Researcher: The target is the GAT domain of human ADP-ribosylation factor-binding protein GGA3: DEEKSKLLAKLLKSKNPDDLQEANKLIKSMVKEDEARIQKVTKRLHTLEEVNNNVRLLSEMLLHYSQEDSSDGDRELMKELFDQCENKRRTLFKLASETEDNDNSLGDILQASDNLSRVINSYKTIIE

The starting binder is an antibody Fv: VH: QVQLVQSGAEVKKPGSSVKVSCKASGGTFSKYSIHWVRQAPGQGLEWMGIIIIIPGSPYYNQRFKGRVTITADESTSTAYMELSSLRSEDTAVYYCARAQDNNGRIYFFSVWGQGTLVTVSS VL: DIVMTQTPLSLSVTPGQPASISCRSSQSIEEKIGLLLFHWYLQKPGQSPQLLIYEVSKRASGVPDRFSGSGSGTDFTLKISRVEAEDVGVYYCMQYLNGQYTFGQGTKLEIK

Predicted starting complex, target first:
Amino acid sequence: DEEKSKLLAKLLKSKNPDDLQEANKLIKSMVKEDEARIQKVTKRLHTLEEVNNNVRLLSEMLLHYSQEDSSDGDRELMKELFDQCENKRRTLFKLASETEDNDNSLGDILQASDNLSRVINSYKTIIE
Amino acid sequence: QVQLVQSGAEVKKPGSSVKVSCKASGGTFSKYSIHWVRQAPGQGLEWMGIIIIIPGSPYYNQRFKGRVTITADESTSTAYMELSSLRSEDTAVYYCARAQDNNGRIYFFSVWGQGTLVTVSS
Amino acid sequence: DIVMTQTPLSLSVTPGQPASISCRSSQSIEEKIGLLLFHWYLQKPGQSPQLLIYEVSKRASGVPDRFSGSGSGTDFTLKISRVEAEDVGVYYCMQYLNGQYTFGQGTKLEIK
Repeated sequence: DEEKSKLLAKLLKSKNPDDLQEANKLIKSMVKEDEARIQKVTKRLHTLEEVNNNVRLLSEMLLHYSQEDSSDGDRELMKELFDQCENKRRTLFKLASETEDNDNSLGDILQASDNLSRVINSYKTIIE
Repeated sequence: QVQLVQSGAEVKKPGSSVKVSCKASGGTFSKYSIHWVRQAPGQGLEWMGIIIIIPGSPYYNQRFKGRVTITADESTSTAYMELSSLRSEDTAVYYCARAQDNNGRIYFFSVWGQGTLVTVSS
Repeated sequence: DIVMTQTPLSLSVTPGQPASISCRSSQSIEEKIGLLLFHWYLQKPGQSPQLLIYEVSKRASGVPDRFSGSGSGTDFTLKISRVEAEDVGVYYCMQYLNGQYTFGQGTKLEIK
């Protein structure tokens, strides 16, 4: 990143037309790299939001669950949410392992993983 | 941020019903639950019930013995509380309240409506 | 039925002095689904209640650090290290247990 900025500065100072062509190629490459990085961050945020929403909804349904009062539709939704939470457990573990220690989002990923484990265990205790 | 705006004050006769509305704005209505809490004049707070917006599941305080019905309309982002067979003891300010979701945790009653005075008098 | 008993029912405090409010539940609080379902609310004069402390000890957004909560089992405490004029109002504890949310009767805080 810093090396590419230095190279670009050198190429832009050059009077050689070939160096100006290389500067254009470098700019296009830097933009493409930024777009990829932004997409990776965006996907990570969507995954965290989805996990947090599923955990929240399953938690509220488990909090108020009653064998007598809860409908079959509620039980089906809780099962779907539970299955989604189990599927996401491995996804978050992988995401945490791929996230650098100094990344601001690592704390959020680890908290989401902990919340997943707690709601999964709560479902098993209450429903199963 | 999330705001809850309730319907206006009502005067009712004993034996009738009242339906109070609670319109939510800001945030995603379907992600939250709406609670109803009342406060008789000069008295403390009493929880009435909750609705989990999706799937639309209500749960009630047993003390009302089926007199309360809580519903929601996703298309208008509005929750409703209907209290039937009104008595003079039901004179109170009725509040709606919801949790603010933060990282998958639930903050109970973190946002409150302005309150709706229901007066039951003959 | 769960009963939440607050003490004192009324409190008159000189500005800058500490205040302490106790809440006792007739039944022990449980951690449910990873949540400690015990909270404190403040209702300022003429206003709707507002969340002050959630899950026993966590401050809600915008609540100054002079407010702190503690407790477990049946006994819970709200402390204000230095009372200010804006703290006047009625304080309520609340817990969830057995499908019900139950409030304490309230503690009115006034400034001397």

Where do they meet?

Modeller: On a largely helical surface. Numbering runs sequentially along each chain; binder residues carry VH or VL, and unprefixed residues are the target's. The VH loops cover R56, E60 and M61, both chains surround L63 and H64, and CDR-H3 reaches N115. Every structure and outcome here is computed, and nothing is measured.

Researcher: How does the first trial, VH G104K in CDR-H3, fare?

Modeller: It comes out far behind the start in the prediction. The glycine grazes N52 and V55, whereas the lysine variant cannot be placed reliably. There may be no room for a long, charged side chain.

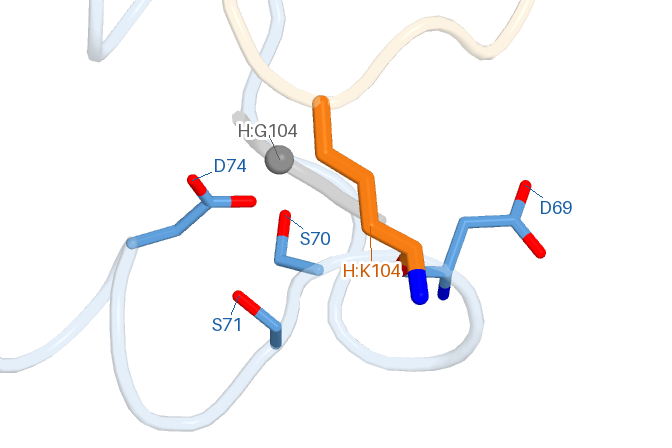
VH G104K near target D69, S70, S71 and D74, with the old binder overlaid on the new pose, the old side chain gray, the new orange and target residues blue. The close-ups each come from a single predicted structure, whose polar contacts are dashed; the description keeps to bonds found in a majority of the models.

Researcher: And VL G34R in CDR-L1?

Modeller: Also far behind. This glycine lies lightly against R118 and S122, and arginine leaves the pose uncertain. Crowding or repulsion from R118 could be responsible.

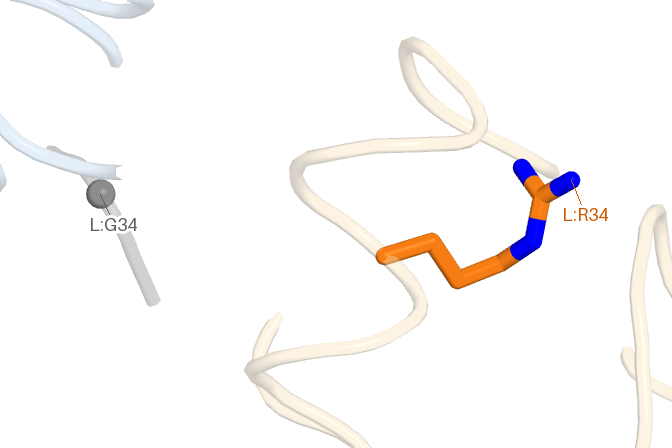
VL G34R, with the old binder overlaid on the new pose and no target residue near enough to draw.

Researcher: What about VH P55S + VL K32T, in CDR-H2 and CDR-L1?

Modeller: The pair comes out level, in a different pose, and is not kept. Proline's packing against M61 and L77 gives way to a serine hydrogen bond with D108, while threonine meets L110 instead of lysine's L63. That relocation says little about the original site.

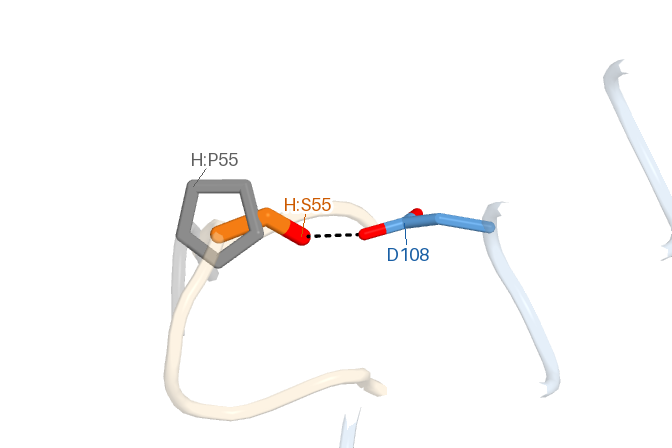
VH P55S beside target D108, with the old binder overlaid on the new pose.

Researcher: And VH N103G + VL K32S, in CDR-H3 and CDR-L1?

Modeller: The prediction puts them far behind. Originally, the asparagine makes a backbone hydrogen bond with N115 and the lysine rests on L63. No dependable pose remains, and neither mutation can be blamed alone.

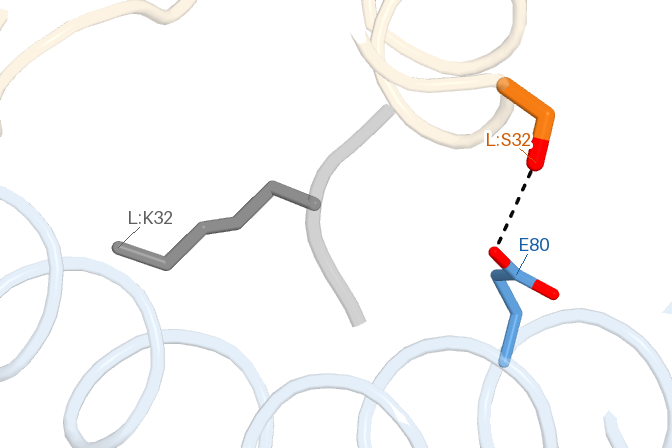
VL K32S near target E80, with the old binder overlaid on the new pose.

Researcher: What does VL G99K do in CDR-L3?

Modeller: It comes out ahead and becomes the parent sequence for subsequent trials. Glycine has no consistent contact, while lysine hydrogen-bonds to the Y65 backbone. Its length probably brings a donor within reach of the carbonyl.

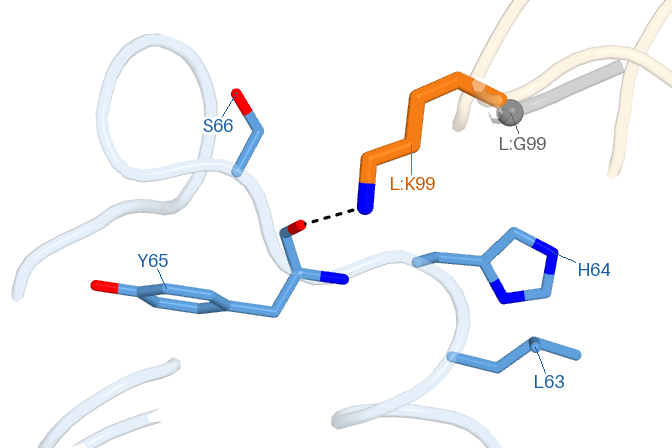
VL G99K with target L63, H64, Y65 and S66.

Researcher: And VH K31N in CDR-H1?

Modeller: Level, so the parent sequence stays. Asparagine loses the E49 salt bridge but keeps the N53 packing and the backbone hydrogen bond with R56. The charge appears dispensable.

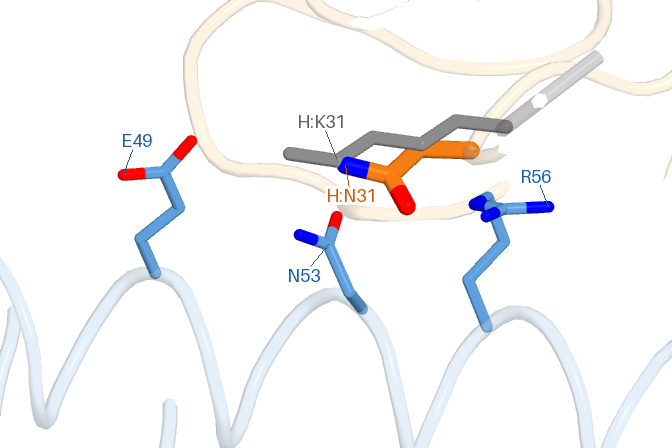
VH K31N with target E49, N53 and R56.

Researcher: How about VH N103L?

Modeller: That comes out behind. The backbone hydrogen bond moves from N115 to N52, and VH D101 and VH I106 stop packing against R56. A hydrophobic replacement seems to shift how CDR-H3 sits.

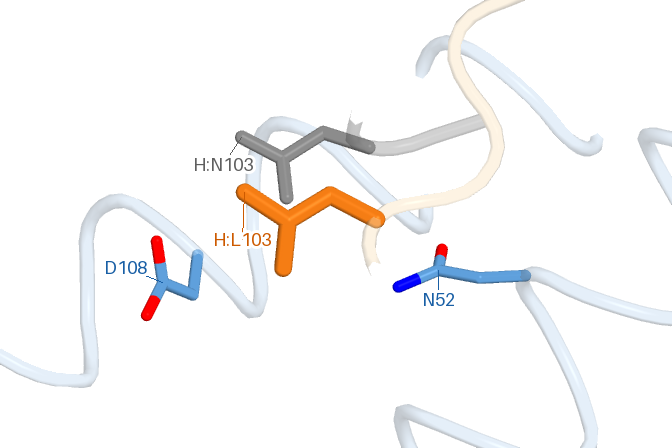
VH N103L with target N52 and D108.

Researcher: And VL G34Y + VL Y96N, in CDR-L1 and CDR-L3?

Modeller: Far behind in the prediction, with no trustworthy placement. The pair adds bulk where glycine brushes R118 and removes a tyrosine that covers L63 and H64 and hydrogen-bonds to the L63 backbone. Either could hurt.

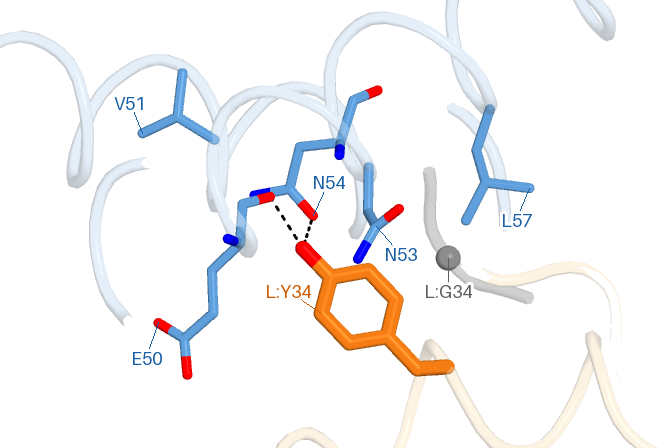
VL G34Y near target E50, V51, N53, N54 and L57, with the old binder overlaid on the new pose.

Researcher: What happens with VL K32I + VL I33V in CDR-L1?

Modeller: They come out ahead, and both enter the parent sequence. Isoleucine retains lysine's contact with L63; valine keeps S122 and meets L62 in place of S59 and L63. Branched hydrophobic side chains plausibly suit this leucine patch, though the credit belongs to the pair.

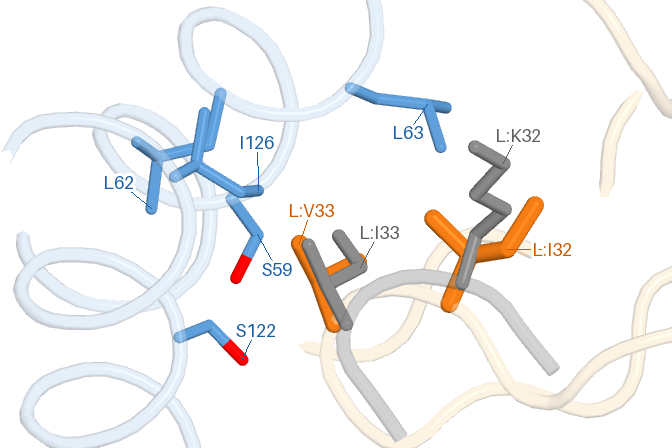
VL K32I + VL I33V with target S59, L62, L63, S122 and I126.

Researcher: And VH N103P?

Modeller: Probably behind. Proline only grazes N52, and the backbone hydrogen bond with N115 disappears, as with leucine. Asparagine may support the loop shape that allows this bond.

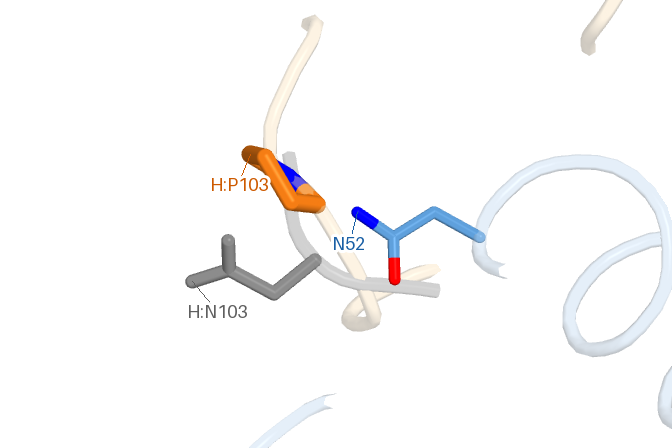
VH N103P beside target N52.

Researcher: What of VH F108W + VL Y101F, in CDR-H3 and CDR-L3?

Modeller: This trial comes out far behind. In the parent sequence, VH F108 lies against L63 and VL Y101 hydrogen-bonds to H64; the variant has no reliable pose. A larger ring and a missing hydroxyl are both possible causes.

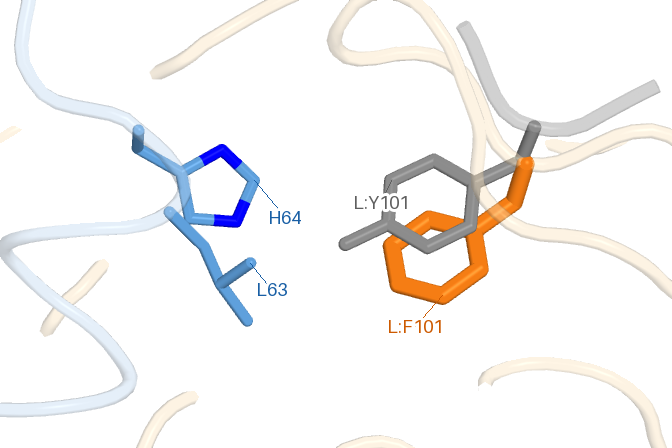
VL Y101F with target L63 and H64.

Researcher: And VH R105A in CDR-H3?

Modeller: Behind in the prediction. Alanine removes a positive charge close to R118 but makes no lasting contact itself. VH N103 also loses its bond to N115, and VH K31 loses E49 and N53. Arginine may help position the loop despite the apparent repulsion.

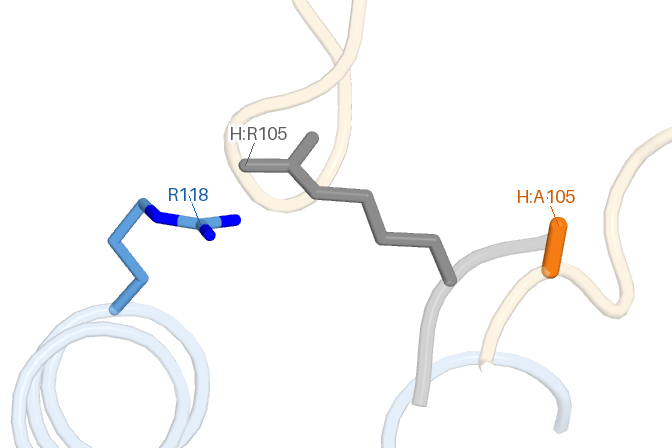
VH R105A beside target R118.

Researcher: How does VL Y101I do alone?

Modeller: It comes out level and is not adopted. The H64 hydrogen bond goes, while VH D101 gains a salt bridge with R56, perhaps compensating. The hydroxyl looks optional, which casts suspicion on VH F108W in the earlier pair without isolating it.

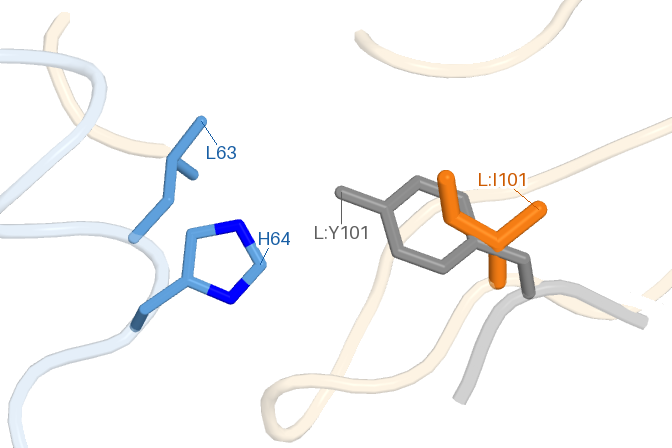
VL Y101I with target L63 and H64.

Researcher: And VH I54A in CDR-H2?

Modeller: Ahead in the prediction, so it joins the parent sequence. Isoleucine scarcely meets L57, yet alanine packs against it. VH Y32 gains contact with R56, and VH Y59 a hydrogen bond to S70. Less bulk may let the loop settle closer.

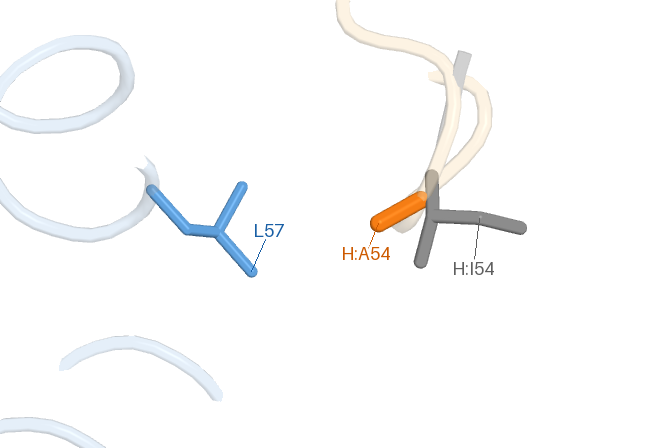
VH I54A beside target L57.

Researcher: What about VH P55A + VH I106L, in CDR-H2 and CDR-H3?

Modeller: They come out even, and neither is kept. Alanine holds M61 but loses L77, while leucine extends from R56 to S59 and E60. Gains and losses may cancel.

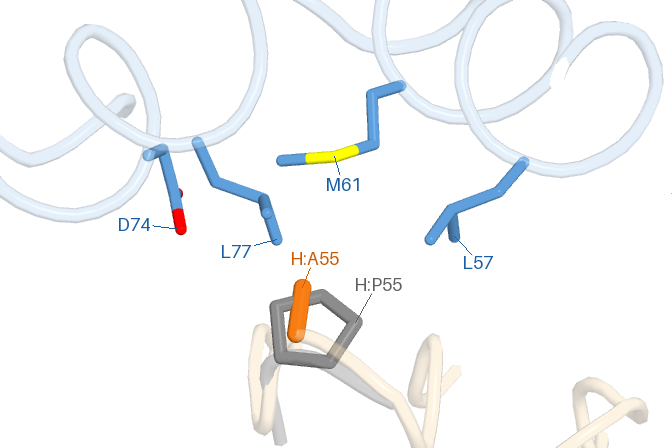
VH P55A with target L57, M61, D74 and L77.

Researcher: And VH I106L by itself?

Modeller: Level again, leaving the parent sequence unchanged. Leucine keeps R56 and adds E60, so either isomer seems to fit. Comparison with the previous trial suggests VH P55A costs little.

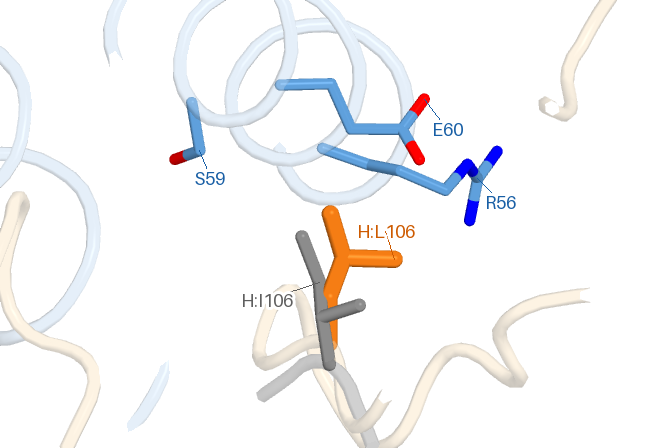
VH I106L with target R56, S59 and E60.

Researcher: How does VH P55A + VL V33I fare?

Modeller: It ties with the parent sequence and is not carried forward. Alanine again loses L77; isoleucine loses L62 but shares the S59, L63 and S122 contacts that valine now makes. This hints that VL K32I matters more in the earlier gain, though no trial tests it alone.

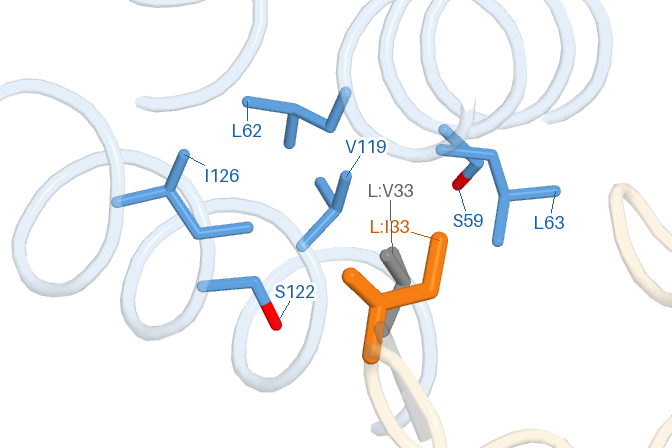
VL V33I with target S59, L62, L63, V119, S122 and I126.

Researcher: And VL Y96L in CDR-L3?

Modeller: It probably comes out behind. Leucine still touches L63 but loses the hydrogen bond to its backbone and the H64 packing, and VL K99 loses its Y65 bond. Tyrosine's ring and hydroxyl may both contribute.

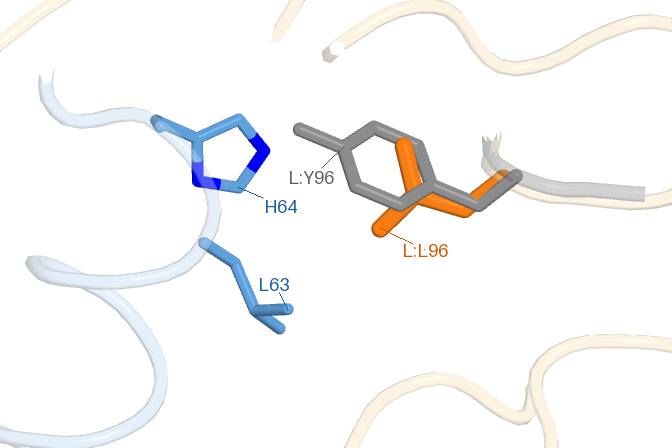
VL Y96L with target L63 and H64.

Researcher: Which design is best overall?

Modeller: The one carrying VH I54A + VL K32I + VL I33V + VL G99K. It comes out far ahead of the start in the prediction, with moderate confidence in its interface: VH: QVQLVQSGAEVKKPGSSVKVSCKASGGTFSKYSIHWVRQAPGQGLEWMGIIIIAPGSPYYNQRFKGRVTITADESTSTAYMELSSLRSEDTAVYYCARAQDNNGRIYFFSVWGQGTLVTVSS VL: DIVMTQTPLSLSVTPGQPASISCRSSQSIEEIVGLLLFHWYLQKPGQSPQLLIYEVSKRASGVPDRFSGSGSGTDFTLKISRVEAEDVGVYYCMQYLNKQYTFGQGTKLEIK

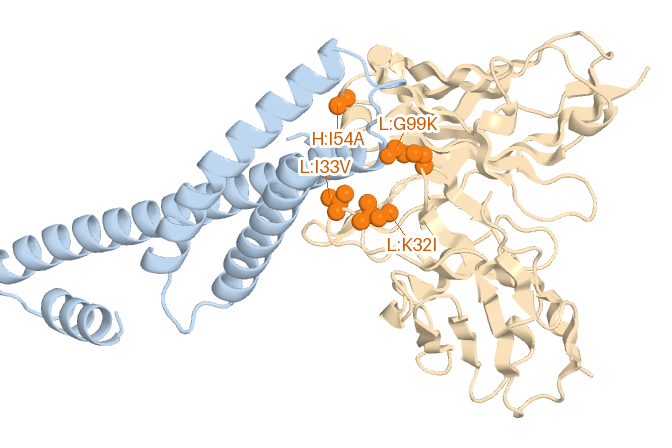
The final complex, with the target pale blue, the binder pale orange and side chains that differ from the start as orange spheres.

Researcher: What does this target want from a binder?

Modeller: The predictions favor hydrophobic cover around L62 and L63, from VL I32, valine or isoleucine at VL 33, and VH F108. Beside it, they favor donors that reach the target backbone: VL Y96 to L63, with its ring against H64, and VL K99 to Y65.

In CDR-H2, they prefer a small VH A54 against L57, while VH I52 and VH P55 cover M61, and VH S57 and VH Y59 offer hydroxyls to D74 and S70. In CDR-H3, they favor keeping VH N103, with its backbone bond to N115, and VH R105. The substitutions VH K31N, VH P55A, VH I106L and VL Y101I look tolerated.

They disfavor long, positive side chains at VH G104 and VL G34, leucine or probably proline at VH N103, and trimming VH R105 to alanine merely to relieve a like charge. Replacing VL Y96 or enlarging VH F108 also looks risky, on less certain evidence.